Nanobody mutants against an archaeal ArsR family transcriptional regulator

Target, an ArsR family transcriptional regulator from Archaea: MHALETSKLLTEEYSAKILLALMGRPKSALELSDKLDIPIAACYRKINLLESAGLICCEERKLTRAGKRVNMYKARVKSASIAMERNGIRARIEMIDGTFIDSDYCIDMDIFAES

Starting nanobody binder: QWQLVESGGGLVQAGGSLRLSCTASGRTDSNYVIGWYRQTAGNEREWVAFIFSNGNIVYADSVKGRFTISRDNAKNTVYLQMNSLKPEDTAVYYCAREDYFPSFLSSYAYWGQGTPVTVSS

Co-folded model of the target and the binder:
């Protein structure tokens, strides 16, 4: 995933709220929608996007009091950082298994050097 | 260009069934969602069901157990099987597709024209 895409995904309001909430205990889409005040359809779309990016997973399916099984999601992310530096943007994601996802968007600022 | 064509709406008695179809074209290598929404007069569109490109399916609580969404990739068609229909299901049903590209600047949403469904008591 490109650093600009990573930074946008991590900082978009709904995606960020959902990811942060899932860094704690596992939660269902319904709980996320209710507690974060995000429309349920939007929650499902953002969950799908975060799962496709490998940042969350379906950890278990729980049986509700109504006898229905619901997916319980958990973040695979321990921490993330986005840095704007002189020569580009760096994004780093520390995964809960101790691995890292690093990405860069580098700009050659020499294109602005005076001749 | 990208077009969504719905069909299968009509008049049906309560307890009856209808199957809606949505034929959509688009990239098969993108991350996407195809869904059904419905709208009654004087109200905003209500989400009904999603089918995601990875095969995940989710339903609104109001239709769980009665409606089934499915996909035929060979025909680029998504179906909504509506069983045990109630007068409250009366609405114009819309198919929608949202494509997600690697850059979120390229995400597009497409809507069909709608197919009316009337459930008589």
């Amino acid at each position: 995933m490109h650093a600009l895409e990573t930074s946008k995904l991590l900082t978009e309001e709904y995606s960020a709220k959902i990811l942060l909430a899932l860094m704690g205990r596992p939660k269902s889409a319904l709980e996320l929608s209710d507690k974060l005040d995000i429309p349920i359809a939007a929650c499902y779309r953002k969950i799908n996007l975060l799962e496709s990016a490998g940042l969350i997973c379906c950890e278990e399916r729980k049986l509700t009091r109504a006898g229905k099984r619901v997916n319980m999601y958990k973040a695979r992310v321990k921490s993330a950082s986005i840095a704007m530096e002189r020569n580009g943007i760096r994004a780093r994601i520390e995964m809960i298994d101790g691995t890292f996802i690093d990405s860069d968007y580098c700009i050659d600022m020499d294109i602005f050097a005076e001749s | 260009q990208w077009q969504l064509v719905e069909s299968g709406g009509g008049l049906v008695q309560a307890g009856g069934s209808l199957r809606l179809s949505c034929t959509a074209s688009g990239r098969t290598d993108s991350n996407y969602v195809i869904g059904w929404y419905r709208q009654t007069a004087g109200n905003e569109r209500e989400w009904v069901a999603f089918i995601f490109s990875n095969g995940n399916i989710v339903y609104a609580d109001s239709v769980k157990g009665r409606f089934t969404i499915s996909r035929d990739n060979a025909k680029n068609t998504v179906y909504l099987q509506m069983n045990s229909l109630k007068p409250e299901d009366t609405a114009v049903y819309y198919c929608a597709r949202e494509d997600y590209f690697p850059s979120f600047l390229s995400s597009y949403a497409y809507w069909g024209q709608g197919t009316p469904v009337t459930v008589s008591s």

All structures and binding changes described here were computed from predicted interfaces, and none was measured.

1. L105Y replaced a leucine in the binder's CDR3 loop that only grazed target Lys8. Carrying L105Y, the binder was predicted to attach about as firmly as before, and the starting design remained the current lead. Tyr105 made no lasting contact with the target, which suggested that this position contributed little in the starting pose.

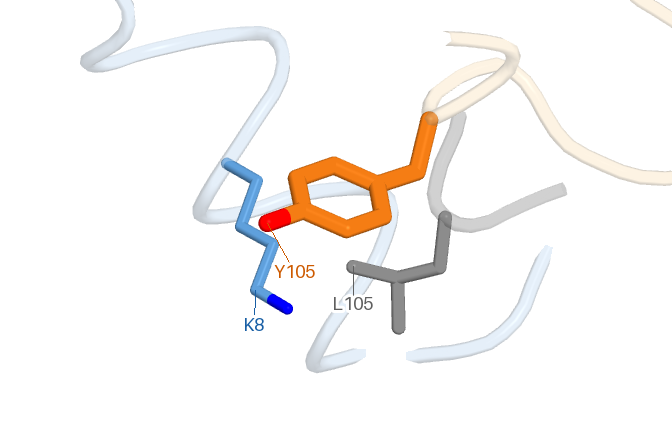
L105Y near target Lys8, with the old binder laid onto the new pose, the old side chain in gray, the new one in orange and the target in blue. Each close-up shows one of several predicted models, with close polar atoms joined by dashes; the text follows the consensus of the predictions, so the two can differ.

2. D29F/Y100F changed binder Asp29 in CDR1, which had no stable target contact, and Tyr100 in CDR3, which brushed target Arg45. With this pair in place, the binder was expected to bind far more loosely, and the current lead was kept. The mutant could not be placed reliably on the target. Losing the tyrosine hydroxyl or exposing a hydrophobic ring in CDR1 may have been responsible.

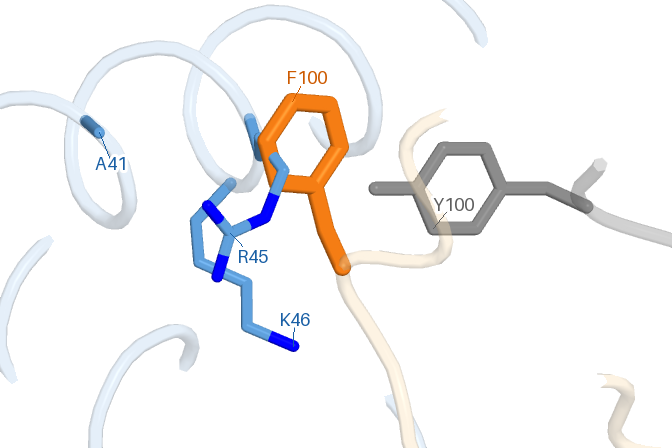
Y100F laid onto the earlier design's pose, with target Ala41, Arg45 and Lys46.

3. F50V/P102H altered binder Phe50 in CDR2, which rested against target Ala41 and Arg45, and Pro102 in CDR3, which just reached target Glu5. Bearing these substitutions, the binder was modelled as binding much less strongly, and neither was retained. No dependable pose emerged. Valine probably could not cover the target helix as the ring had, although the proline change may also have mattered.

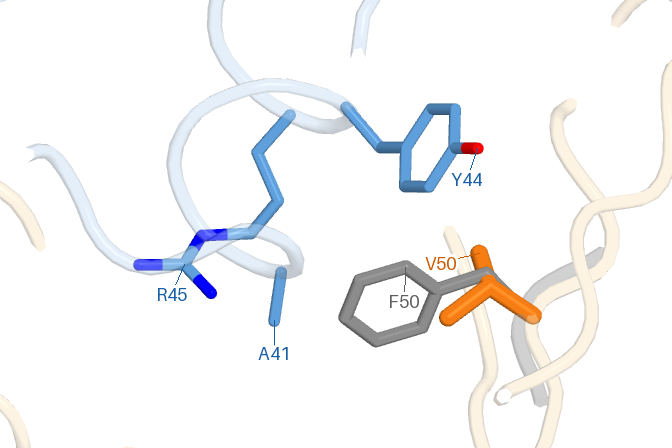
F50V laid onto the earlier design's pose, with target Ala41, Tyr44 and Arg45.

4. F52L/F104Y replaced binder Phe52 in CDR2, which lay against target Tyr44, Arg45 and Asn48, and Phe104 in CDR3, which sat on target Leu9 and Leu49. The predicted effect was a large reduction in binding, so the current lead stood. The mutant's position on the target was uncertain. Plausible causes were the loss of a flat ring at 52 and the arrival of a polar hydroxyl among the target's leucines.

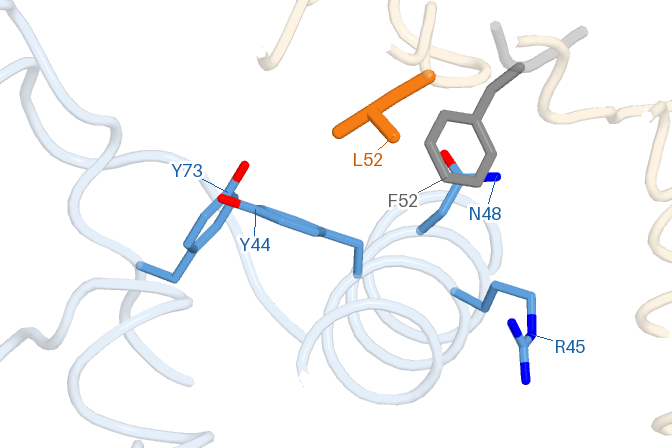
F52L with target Tyr44, Arg45, Asn48 and Tyr73.

5. D29S/V58N changed binder Asp29, which had no regular partner, and Val58 in CDR2, which leaned on target Tyr44. Carrying both mutations, the binder was predicted to attach more firmly, and this mutant became the current lead. Ser29 still lacked a partner and Asn58 stayed against Tyr44, but the pose shifted. Binder Tyr100 now hydrogen-bonded to the backbone of target Arg45 and lay against Asn48, while binder Pro102 met target Ser52. The gain probably came from this reseating of CDR3, though neither mutation could be credited alone.

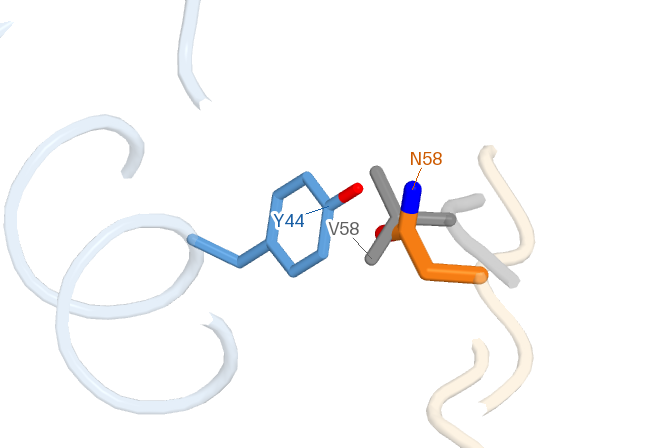
V58N beside target Tyr44.

6. F104L/A109I altered the binder's CDR3 at Phe104, which by now only skimmed target His2 and Glu5, and at Ala109, which made no consistent contact. With this pair in place, the binder was expected to bind more tightly, and the mutant became the current lead. Leu104 lightly touched target Met1, His2 and Glu5, and Ile109 grazed target Arg45. Binder Phe50 gained packing against target Tyr44, while binder Leu105 lost it with target Ala53. These small changes did not clearly explain the improvement.

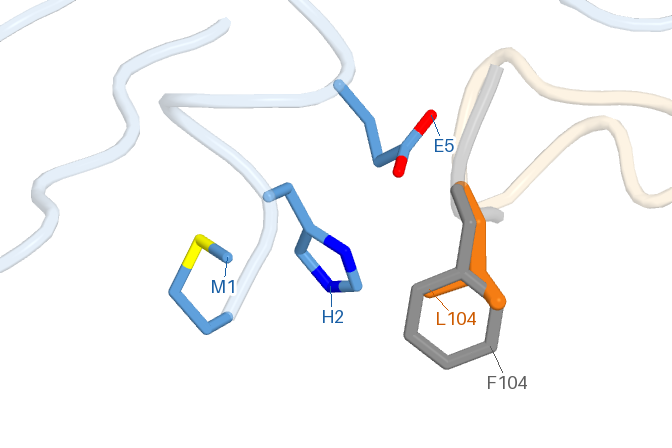
F104L with target Met1, His2 and Glu5.

7. S103Q/L105R changed binder Ser103 in CDR3, which brushed target His2, and Leu105, which now nestled against target Thr6 and Leu9. Bearing these substitutions, the binder was computed to bind far less strongly, and both were dropped. No reliable pose was found. A charged arginine would likely suit this largely nonpolar patch poorly, though the glutamine may have contributed.

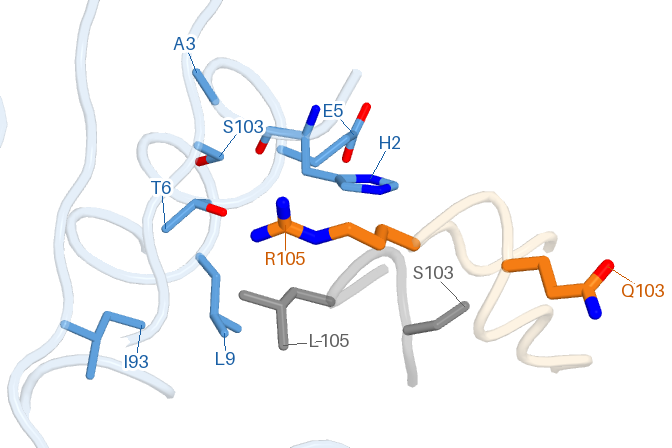
S103Q/L105R laid onto the earlier design's pose, with the target's His2, Ala3, Glu5, Thr6, Leu9, Ile93 and Ser103.

8. P102M replaced the binder proline that sat against target Ser52 and Ala53. Its predicted effect was to reduce binding sharply, leaving the current lead unchanged. Met102 lay on target Leu49 instead, binder Leu105 picked up target Glu5, and binder Tyr100 lost its packing with target Asn48. The compact, rigid proline probably both fitted the helix surface and held CDR3 in shape, which a long, flexible methionine could not do.

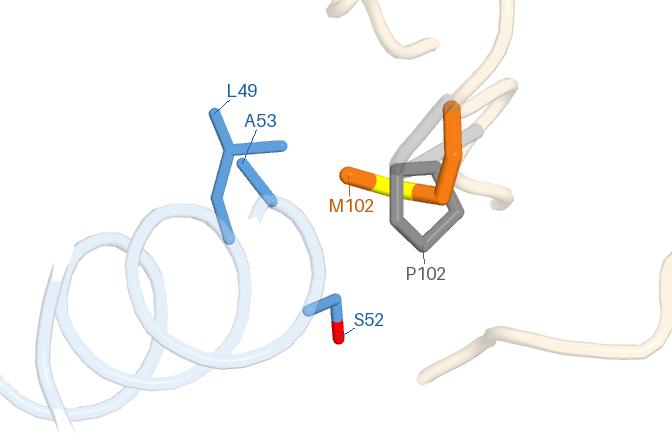
P102M with target Leu49, Ser52 and Ala53.

9. E98S/S103G changed binder Glu98 in CDR3, which formed a salt bridge with target Arg45, and Ser103, which had slight contact with target His2. Carrying E98S/S103G, the binder was predicted to attach much less firmly, and the mutant was set aside. It had no trustworthy pose. Short, neutral serine could not replace the charge pairing, a likely cost, and glycine may also have loosened the loop.

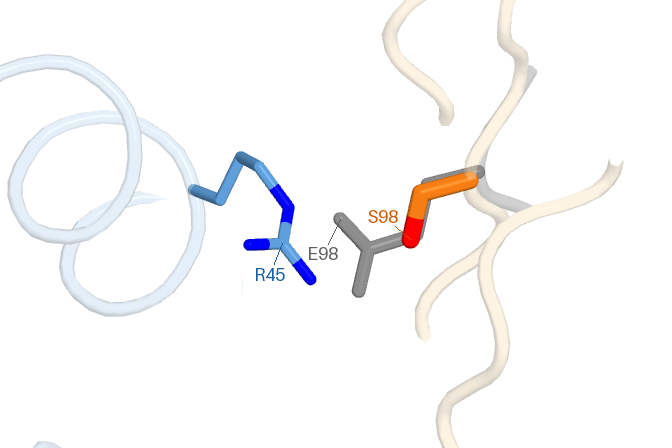
E98S laid onto the earlier design's pose, with target Arg45.

10. P102F/L104F replaced binder Pro102, seated on target Ser52 and Ala53, and Leu104, in light contact with target Met1, His2 and Glu5. With both rings introduced, the binder was expected to bind far more loosely, so the current lead was kept. The pose moved, with Phe102 against target Glu5 and Phe104 only grazing that residue. Binder Phe52 gained target Arg45, but binder Tyr100 lost its hydrogen bond to the Arg45 backbone and its packing with target Asn48, and binder Leu105 left target Thr6. The added bulk seemed to unseat CDR3.

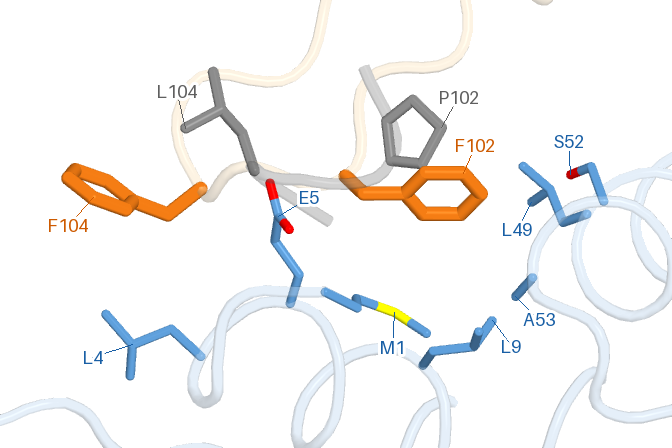
P102F/L104F with target Met1, Leu4, Glu5, Leu9, Leu49, Ser52 and Ala53, the old binder laid onto the new pose.

11. P102Y/L104F again changed the binder proline on target Ser52 and Ala53 and the leucine beside the target's N-terminus. Bearing these substitutions, the binder was modelled as binding much less strongly, and neither was retained. In a shifted pose, Tyr102 found no stable partner, while Phe104 settled among target Met1, Leu9, Leu49 and Ala53. Binder Phe52, Tyr100 and Leu105 gained and lost the same contacts as in the previous mutant. New hydrophobic packing at 104 apparently could not make up for disturbing the rest of the loop.

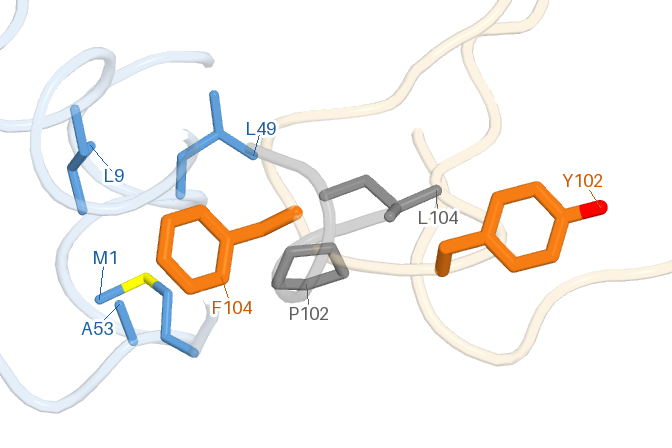
P102Y/L104F with target Met1, Leu9, Leu49 and Ala53, the old binder laid onto the new pose.

12. N58F replaced the binder's CDR2 asparagine that lay against target Tyr44. Its predicted effect was to improve binding, and this mutant became the current lead. Phe58 kept the same partner, and as the only mutation it could be credited with the gain. An aromatic ring probably offered the tyrosine a broader nonpolar surface than the small polar amide had.

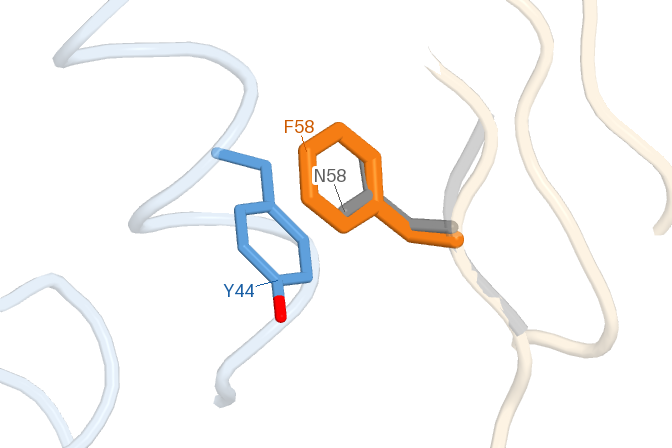
N58F beside target Tyr44.

13. F52Q/Y100L changed binder Phe52, which rested on target Tyr44 and Asn48, and Tyr100, which hydrogen-bonded to the backbone of target Arg45 and lay across Asn48 and Leu49. Carrying both mutations, the binder was predicted to attach far less firmly, and the current lead stood. The mutant could not be positioned with confidence. Removing both rings probably stripped packing from this target helix, and a leucine side chain could not supply the hydrogen bond.

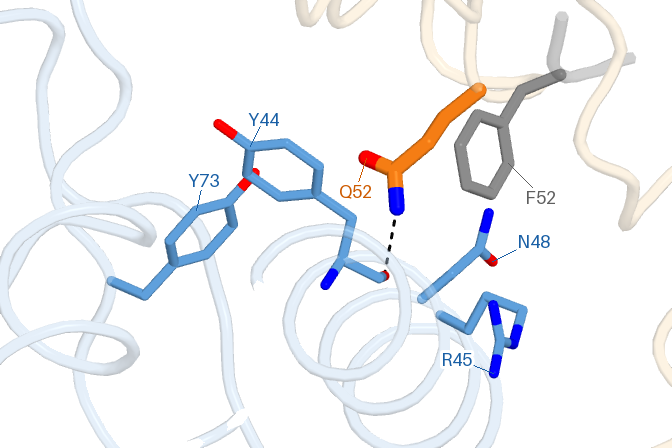
F52Q with target Tyr44, Arg45, Asn48 and Tyr73.

14. Y100R/L105F altered binder Tyr100, anchored at target Arg45, Asn48 and Leu49, and Leu105, which sat on target Thr6 and Leu9. With this pair in place, the binder was expected to bind much more loosely, and both mutations were dropped. Arg100 hydrogen-bonded to target Asn48, while binder Asn31 in CDR1 lost its own bond to that residue. Phe105 lay against target Glu5 and Leu9, and binder Phe52 gained target Arg45. These contacts apparently did not replace those of the tyrosine, though the change at 105 may have shared the blame.

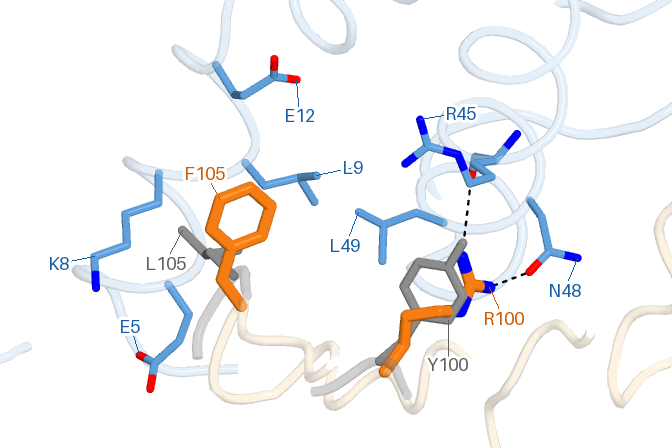
Y100R/L105F with target Glu5, Lys8, Leu9, Glu12, Arg45, Asn48 and Leu49, the old binder laid onto the new pose.

15. Y100N changed only the binder tyrosine that bonded to the target's Arg45 backbone and covered Asn48 and Leu49. Bearing this substitution, the binder was computed to bind less strongly, so the current lead was kept. Asn100 retained only the packing with Leu49, and binder Asn31 lost its hydrogen bond to target Ser52. Asparagine was probably too short to reach the backbone or cover the helix as tyrosine had.

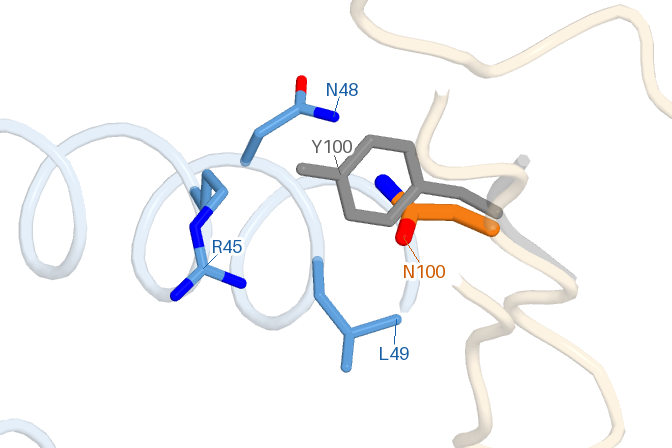
Y100N with target Arg45, Asn48 and Leu49.

16. Y100R, this time alone, replaced the same binder tyrosine at target Arg45, Asn48 and Leu49. Relative to the current lead, its predicted effect was a large reduction in binding, and it was not carried forward. No credible pose resulted. A flexible, positively charged side chain was probably a poor substitute for the ring, especially so near the target's own Arg45.

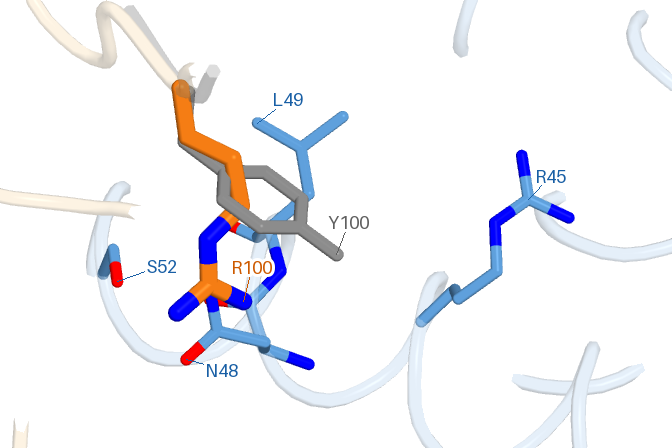
Y100R laid onto the earlier design's pose, with target Arg45, Asn48, Leu49 and Ser52.

17. P102Y/S106V changed binder Pro102, which contacted target Ser52 and Ala53, and Ser106 in CDR3, which skimmed target Glu5 and Leu49. Carrying P102Y/S106V, the binder was predicted to attach far less firmly, and the mutant was set aside. The pose shifted, and neither new residue held a contact. Binder Tyr100 lost its backbone bond and its packing with target Asn48, binder Leu105 traded target Thr6 for Glu5, and binder Phe52 gained target Arg45. The resemblance to the other aromatic replacements at 102 pointed to loss of the proline as the likely cause.

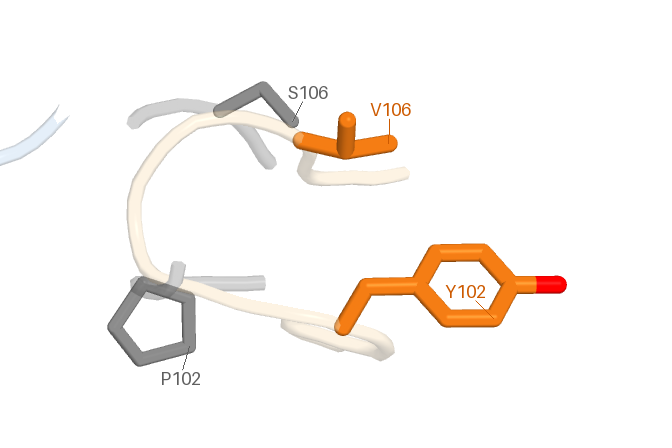
P102Y/S106V with the old binder laid onto the new pose and no target residue near enough to be drawn.

18. F58V/L105A shrank binder Phe58, which lay on target Tyr44, and Leu105, which lay on target Thr6 and Leu9. With this pair in place, the binder was expected to bind much more loosely, and the current lead stood. Val58 still met Tyr44, while Ala105 contacted target Met1 instead. Binder Asn31 lost its bond to target Ser52, and binder Pro102 lost target Ala53. The smaller side chains probably filled their sites less well, though their separate effects were unknown.

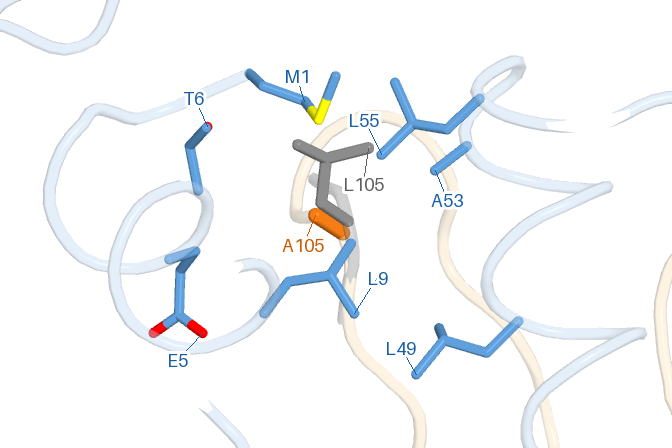
L105A with target Met1, Glu5, Thr6, Leu9, Leu49, Ala53 and Leu55.

The best design overall was mutant 12, which differed from the start by D29S/V58F/F104L/A109I. It was predicted to bind far better than the starting design, and its interface was modelled with confidence.

Final binder sequence: QWQLVESGGGLVQAGGSLRLSCTASGRTSSNYVIGWYRQTAGNEREWVAFIFSNGNIFYADSVKGRFTISRDNAKNTVYLQMNSLKPEDTAVYYCAREDYFPSLLSSYIYWGQGTPVTVSS

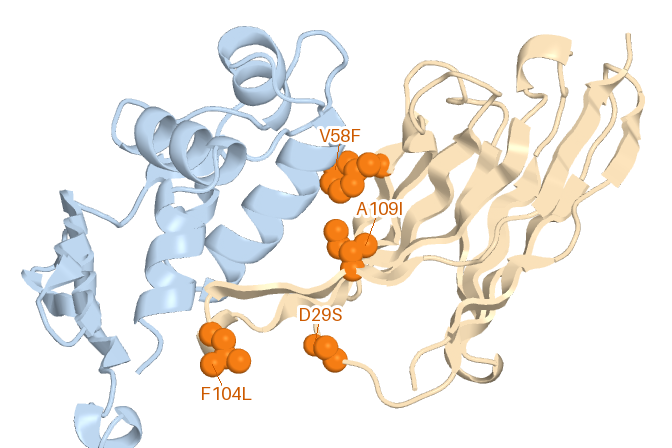
The whole final complex, with the target in pale blue, the binder in pale orange and the side chains that differ from the start as orange spheres.

The predictions favored a binder that covered the target's helical surface from Ile40 to Ala53 with aromatic side chains. Binder Trp47 in the framework and Phe50, Phe52 and Phe58 in CDR2 gathered around target Tyr44, and phenylalanine outperformed asparagine at 58. Polar contacts accompanied this packing: the binder's acidic Glu98 paired with target Arg45, its Tyr100 bonded to the Arg45 backbone while lying on Asn48 and Leu49, and its Asn31 bonded to target Asn48 and Ser52. Further along CDR3, the favored residues were proline at 102 against target Ser52 and Ala53, leucine at 104 against target His2, and leucine at 105 against target Thr6 and Leu9.

The clearest changes to avoid were replacements of binder Tyr100 or Pro102, which lowered predicted binding even as single mutations. Removing the CDR2 rings, neutralizing Glu98, or making Leu105 charged or very small also fared badly, although that evidence came only from paired mutations. Bulkier CDR3 side chains that made new contacts were not favored when they came at the expense of the contacts of Tyr100.